# Side-chain swaps in a minibinder for a BLUF domain-containing protein

Our target is a BLUF domain-containing protein from an unclassified Stenotrophomonas.

Target sequence: MPIRAIAYTSSASPGLSLASVQDFVRKAAAFNMQAGVTGVLLSDGERFFQYIEGPEDGLSVAFARVIHSEAHTDIIELGRARTGGRHFPYWSMRVLSTDERDISKLVASAWDSFALRPVREEQTLPTGVEELSQIVLPHVMGGLSISVPSQP

Starting minibinder: SFMEELMFIMQILNLFKIYLETKPGDEKLAKDVKKLIKELEKAGDNKKKIRKVIKKLKKAKKREEAKGKKGAKSAEIIQKIIEFLEKLAQ

Modelled complex:
Amino acid sequence: MPIRAIAYTSSASPGLSLASVQDFVRKAAAFNMQAGVTGVLLSDGERFFQYIEGPEDGLSVAFARVIHSEAHTDIIELGRARTGGRHFPYWSMRVLSTDERDISKLVASAWDSFALRPVREEQTLPTGVEELSQIVLPHVMGGLSISVPSQP
Amino acid sequence: SFMEELMFIMQILNLFKIYLETKPGDEKLAKDVKKLIKELEKAGDNKKKIRKVIKKLKKAKKREEAKGKKGAKSAEIIQKIIEFLEKLAQ
């Protein structure tokens, strides 16, 4: 079964409490698990960036729920394509706090393909997936410096 | 839970593999990391099998340290993964 992916950015809804953010993330993780969708959500407090991947049916339904969520507005799809495989196979959904420069870099990245660049292309700008992995890895290595988060 | 912590570590290893796949000259380490992820999947909560993965990671760390500055970041990442796996396999 081919794995497809969607990357998007959005504006966090004003006045959204910490408890509400945690709750919508838990619901998204539970739904994604049932739909066979994996991915990551980044937040800088003002915007969200999300990358989700999975089989076509599950991905379509997961994204439909994203579109109807009241947690955010002004949804902008950055790209949608086949990925060749999962990049976040062990996370139904993971939320990471990041700074606004990281989300801006992701918005400026190339999302017309979800492949990694050939090794010989080191002088070109990173693809969206390469940039995402470069942002996420240090965040989770910081998590290794502290307790592993528990999840219901 | 044990399995939640293991899955978190496996995702970190997968991100490390992706990082290595985007760098010239790290193809062998990327392949080794891919194999170690599969060994952890098969290990589950078997602490003896997890310790075998730790031993392989320690060897990989030594090889990266031998590269000097070029291997320092990879060695640091491997060391942190070793520490987490050691805590899990206590």

Every structure here is predicted, and every verdict on binding is computed from those structures rather than measured.

## F8->I

We begin in the binder's first helix with F8->I, and predicted affinity holds about level. Phenylalanine lies against the target's W91, R94 and V140, while the smaller isoleucine keeps R94 and trades the other two for L144. The two hydrophobic side chains seem to serve about equally, so the starting design remains the current lead.

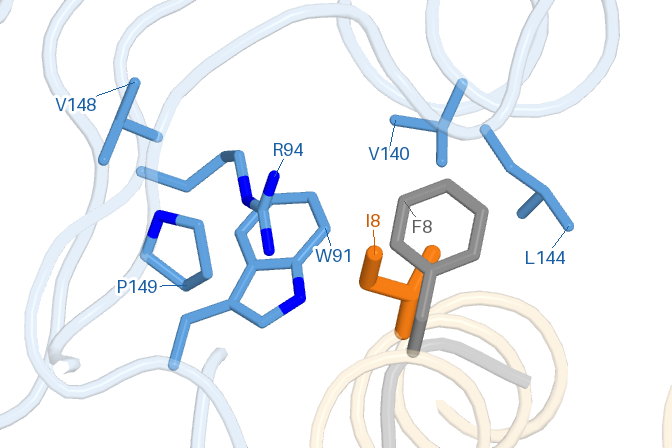
F8->I, with the old side chain gray, the new one orange, and target residues, including W91, R94, V140 and L144, blue. The close-ups each come from a single predicted structure, whose polar contacts are dashed; the text counts only contacts that most of the models share.

## E21->L

Near the far end of that helix, E21->L scores above the current lead. Glutamate only grazes the target's L116 and V119, and leucine is just as glancing, though it also brushes R117 and P118. Losing a charge beside nonpolar residues may help, but contacts this light don't settle the reason. We carry L21 forward.

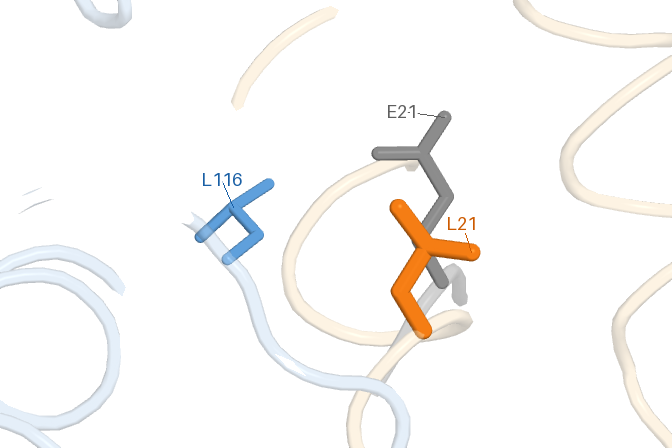
E21->L beside the target's L116.

## F8->Y/N14->L/Y19->H

Three first-helix swaps, F8->Y/N14->L/Y19->H, leave predicted affinity about where it was. Tyrosine keeps the old ring's contacts, reaches the target's L144, and hydrogen-bonds to the backbone at V140 and G143. The binder's L14 rests on target H87 and P89 but cannot make asparagine's backbone hydrogen bond, while its H19 still meets target L137. Gains and losses may cancel, and we keep none of the three.

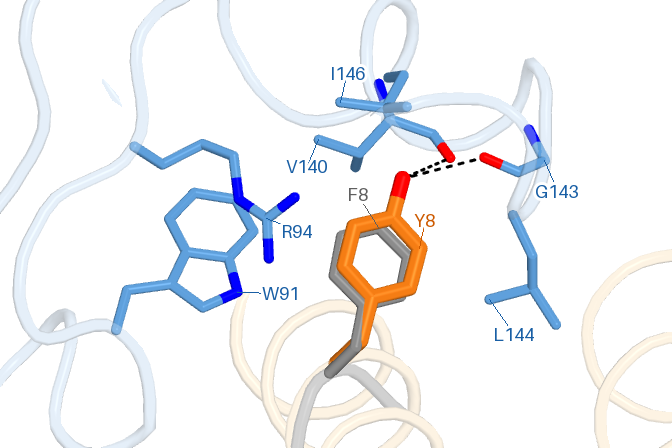
F8->Y among the target's W91, R94, V140, G143 and L144.

## L15->Y

With L15->Y, in the middle of the first helix, predicted affinity falls steeply. Leucine nestles among the target's F88, S133, V136 and L137, and with tyrosine the model can no longer place the binder reliably. This mostly nonpolar pocket probably lacks room for a ring tipped with a hydroxyl. Leucine stays.

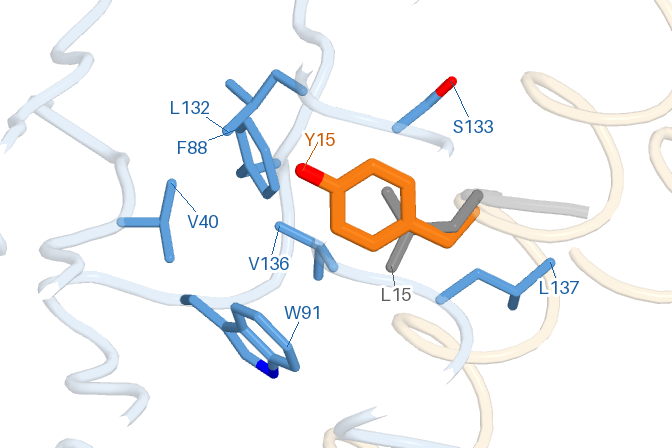
L15->Y with target residues including F88, S133, V136 and L137.

## F8->D

Back at binder position 8, F8->D is more likely to bind, by the model. Where phenylalanine simply leans on the target's W91, R94 and V140, aspartate forms a hydrogen bond with W91 and a salt bridge with R94. The binder's F84 also picks up target M141.

Notice that tryptophan has an NH to donate and arginine carries a positive charge. A carboxylate can satisfy both, which plausibly sets it apart from phenylalanine, isoleucine and tyrosine. D8 joins L21 in the current lead.

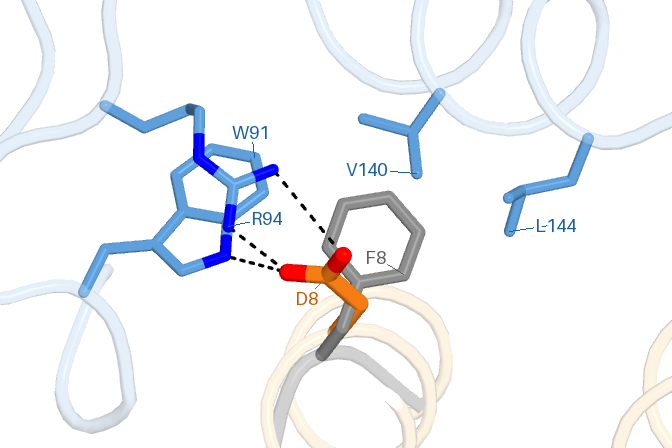
F8->D facing the target's W91, R94, V140 and L144.

## M7->L/Q11->F/N14->Q

Next comes M7->L/Q11->F/N14->Q, along one face of the first helix, and predicted affinity rises. The binder's L7 keeps methionine's contact with target Y90 and adds W91. At position 11, we give up glutamine's hydrogen bonds to the target backbone at H87 and Y90 for a ring that touches F88, P89, Y90, W91, R94, V136 and V140. The binder's Q14, one carbon longer than asparagine, bonds to the target backbone at R86 as well as H87.

Filling an aromatic-rich hollow while keeping a polar anchor beside it is a reasonable explanation, though we can't credit any one swap. All three enter the current lead.

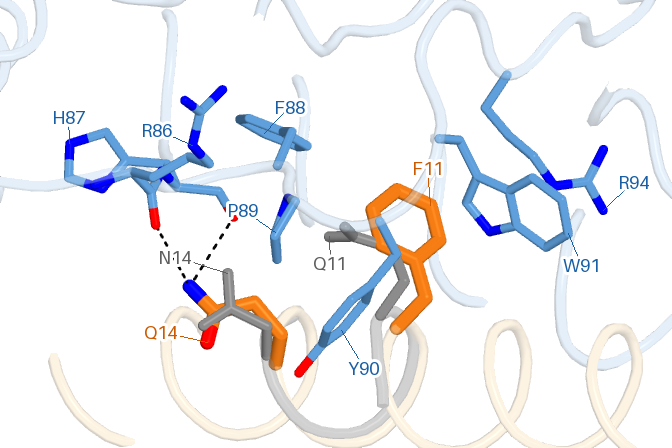
Q11->F/N14->Q alongside the target's R86 through W91, and R94.

## E41->F

Over on the binder's second helix, the predicted effect of E41->F is negative. Glutamate both touches the target's Y90 and hydrogen-bonds to it, whereas phenylalanine finds no lasting partner. Losing that polar link is a likely cost, and the binder's F84 also slips off target L144. We keep glutamate.

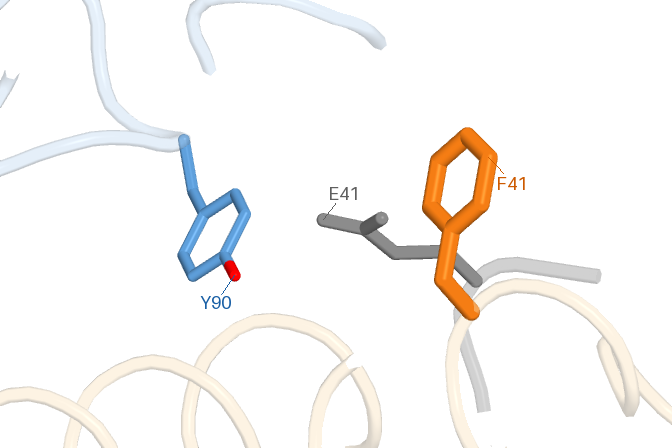
E41->F near the target's Y90.

## E4->D

Shortening an acid early in the first helix, E4->D, makes little predicted difference. Glutamate skims the target's W91 and P149, and aspartate settles more firmly on W91, while the binder's P24 loses target V119. This edge of the interface seems content with either acid, and the current lead is unchanged.

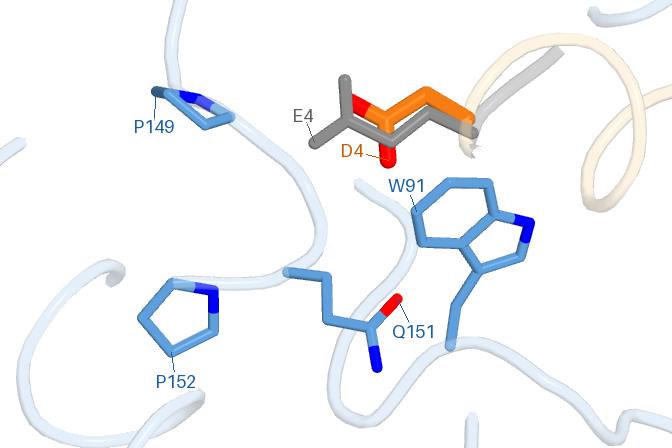
E4->D with the target's W91, P149, Q151 and P152.

## F11->L/I18->V/I77->M

The variant F11->L/I18->V/I77->M, spanning the first and fourth helices, scores far below the current lead. Of the ring's broad set of target partners, L11 retains only F88. The binder's V18 keeps target L116 but lets go of H87 and S133, and its unchanged Q14 also loses H87, hydrogen bond included.

On the fourth helix, M77 does press more closely on target M141. Still, the two smaller side chains probably leave the interface underfilled, although we can't divide the blame. None is kept.

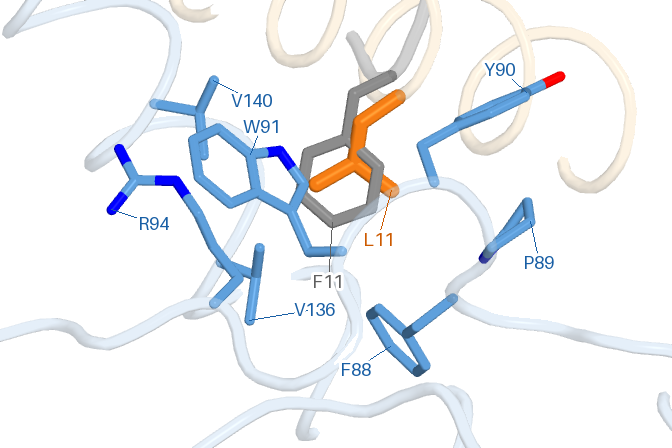
F11->L amid the target's F88, Y90, W91, R94, V136 and V140.

## T22->N

At the end of the first helix, T22->N scores about even with the current lead. Threonine already touches the target's E130, and asparagine adds a hydrogen bond to it. At the rim, such a bond may merely replace one with water. Threonine stays.

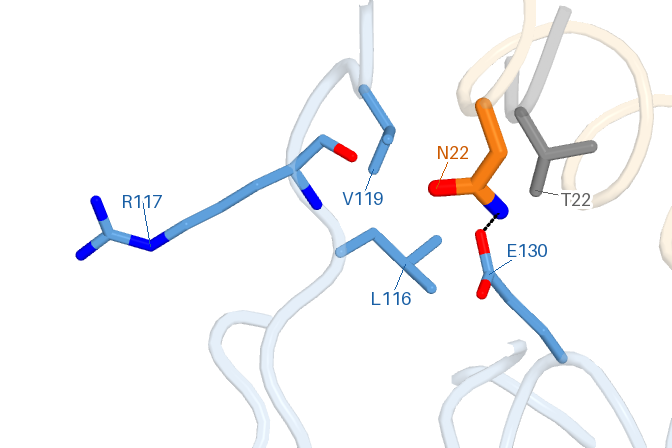
T22->N near the target's L116, R117, V119 and E130.

## D8->M/I12->M/Q14->N

Now take D8->M/I12->M/Q14->N, all in the first helix: the model finds it far less likely to bind. In the current lead, D8 pairs with the target's W91 and R94, I12 sits on its L137, V140 and M141, and Q14 holds its backbone at R86 and H87.

The variant has no trustworthy bound arrangement, so we can only infer. It removes a charge, exchanges a branched side chain for a flexible one and shortens an amide, any of which could matter. We discard all three swaps.

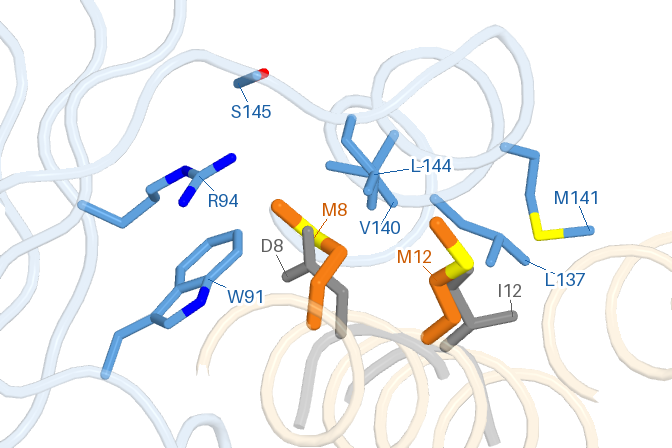
D8->M/I12->M with the target's W91, R94, L137, V140 and M141.

## I9->R

Predicted affinity falls with I9->R, also in the first helix. Isoleucine and arginine alike hardly reach the target's L144, so direct contacts explain little. Nearby, the binder's D8 loses target V140 and its I12 loses target L137, although its L15 backbone gains a hydrogen bond to target S133. Perhaps the charge disturbs how the helix sits. Isoleucine remains.

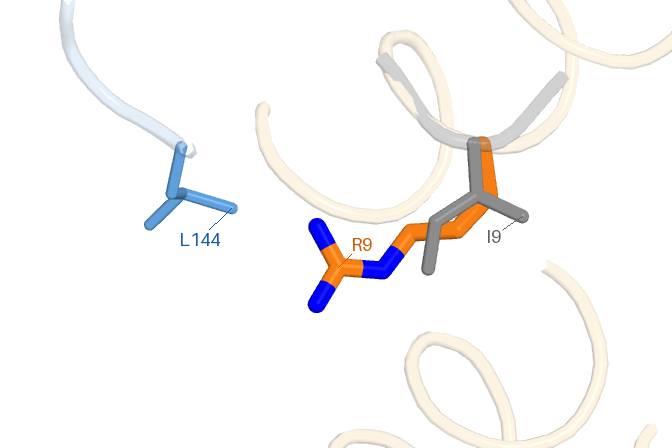
I9->R beside the target's L144.

## D8->F

Restoring the starting residue with D8->F has a strongly negative predicted effect. The hydrogen bond to target W91 and the salt bridge to R94 disappear, the ring lands on Y90 and V140, and the binder shifts. Its L7, M10 and F11 lose the target's W91, Y90 and R94, respectively.

This single swap supports the value of aspartate, which seems to hold the helix in register. A ring here may also crowd the one now at binder position 11. We keep D8.

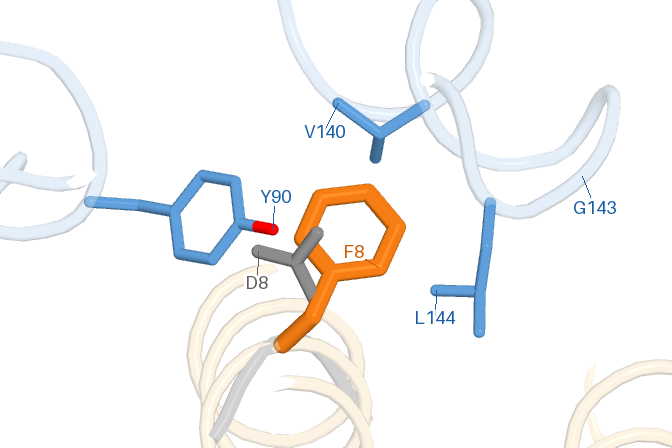
D8->F, with the binders superimposed, near the target's Y90, V140, G143 and L144.

## L7->I/M10->V/L15->P

For L7->I/M10->V/L15->P, predicted affinity falls sharply. In the current lead, L7 and M10 cover the target's Y90 and L15 fills the pocket by target F88 and L137. The variant yields no dependable placement at all.

Proline lacks the backbone NH a helix needs, and beta-branched residues favor helices less than leucine and methionine do. A distorted first helix is therefore plausible, though no swap is isolated. The current lead stands.

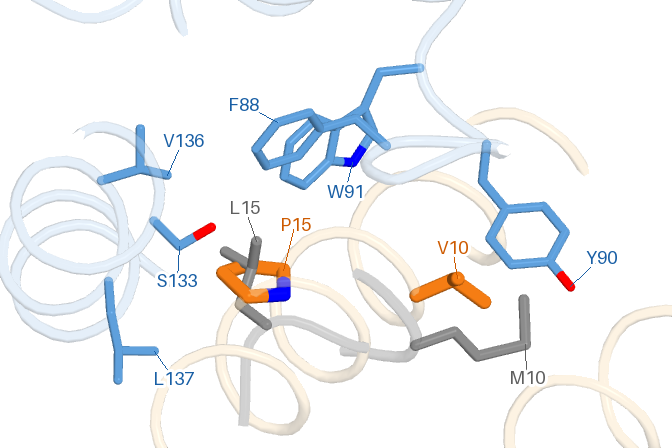
M10->V/L15->P with the target's F88, Y90, W91, S133, V136 and L137.

## I12->F

Enlarging a first-helix residue with I12->F makes the design much less likely to bind, by the model. Phenylalanine keeps isoleucine's target partners, L137, V140 and M141, and adds L144. Meanwhile target V140 trades the binder's D8 for its L15, and target M141 loses the binder's K80. The ring may wedge the helices apart, but these modest changes don't explain so large a drop. We retain isoleucine.

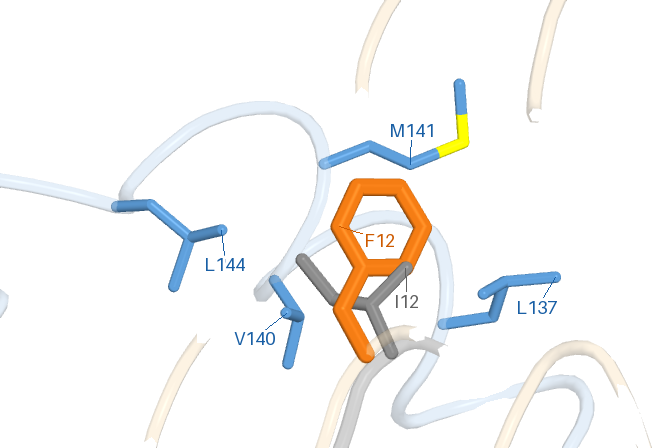
I12->F against the target's L137, V140, M141 and L144.

## T22->H

Returning to the helix tip, T22->H has a roughly neutral predicted effect. Histidine keeps threonine's contact with the target's E130, hydrogen-bonds to it and reaches P126, while the binder's P24 moves from target V119 to E122. As with asparagine, extra bonding at this probably water-exposed spot buys little, and we leave the swap behind.

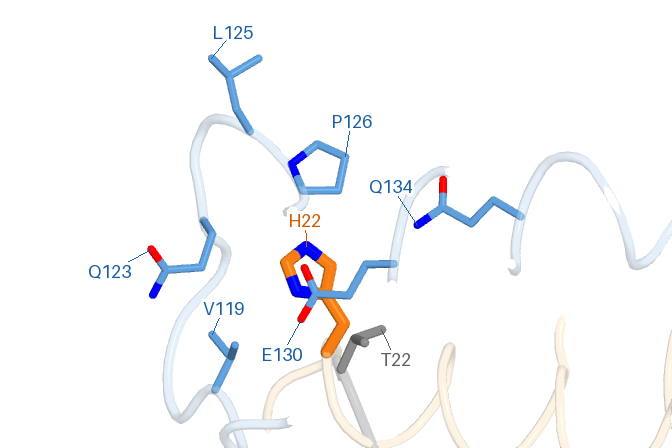
T22->H with target residues including V119, P126 and E130.

## I9->E

An acid in the first helix, I9->E, scores far below the current lead. Isoleucine only brushes the target's L144, yet with glutamate the model cannot settle on a bound position. Since both charges hurt here, I9 may support the binder's own hydrophobic core, something the target contacts cannot confirm. The swap is dropped.

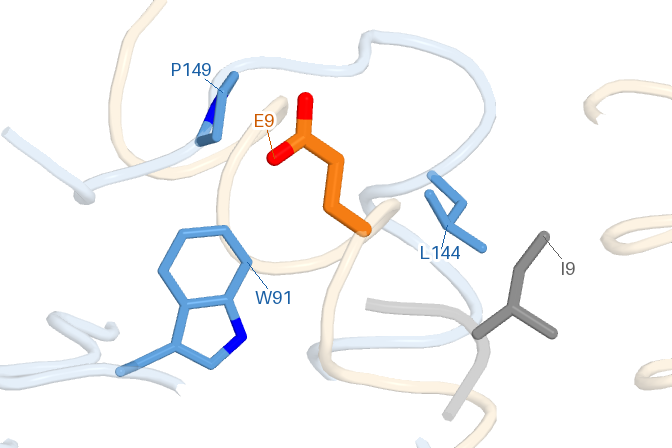
I9->E, overlaid on the current lead, with the target's W91, L144 and P149.

## M7->L/F8->D/Q11->F/N14->Q/E21->L

The best design overall carries these five swaps. It scores far above the start, and its interface is predicted with confidence.

Final sequence: SFMEELLDIMFILQLFKIYLLTKPGDEKLAKDVKKLIKELEKAGDNKKKIRKVIKKLKKAKKREEAKGKKGAKSAEIIQKIIEFLEKLAQ

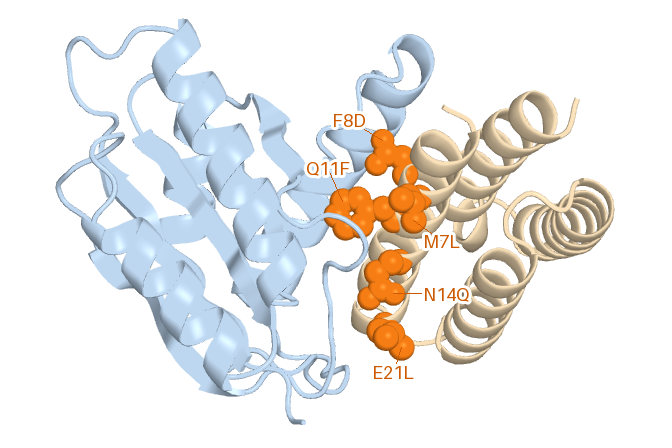
The whole final complex, with the target pale blue, the binder pale orange and side chains that differ from the start as orange spheres.

So what does this target want? The predictions favor a first helix with well-fitted hydrophobic side chains and two polar anchors. Aspartate at binder position 8 pairs with the target's W91 and R94. Phenylalanine at 11 spans the target's F88 to W91 loop and the neighboring helix, glutamine at 14 bonds to that loop's backbone, and leucine at 7 covers target Y90 and W91, though these three are favored only as a group.

Around them, the model prefers the binder's aliphatic I12 and L15, leucine over glutamate at 21, and glutamate at 41 to bond with target Y90. The binder's M10, I18, K80 and F84 round out the contact surface, while its positions 4 and 22 tolerate the polar swaps tried.

The predictions argue against rings at binder positions 12, 15 and 41, a return to phenylalanine at 8, and either charge at 9. They also disfavor the combinations that shrink 11 and 18 or put proline inside the first helix.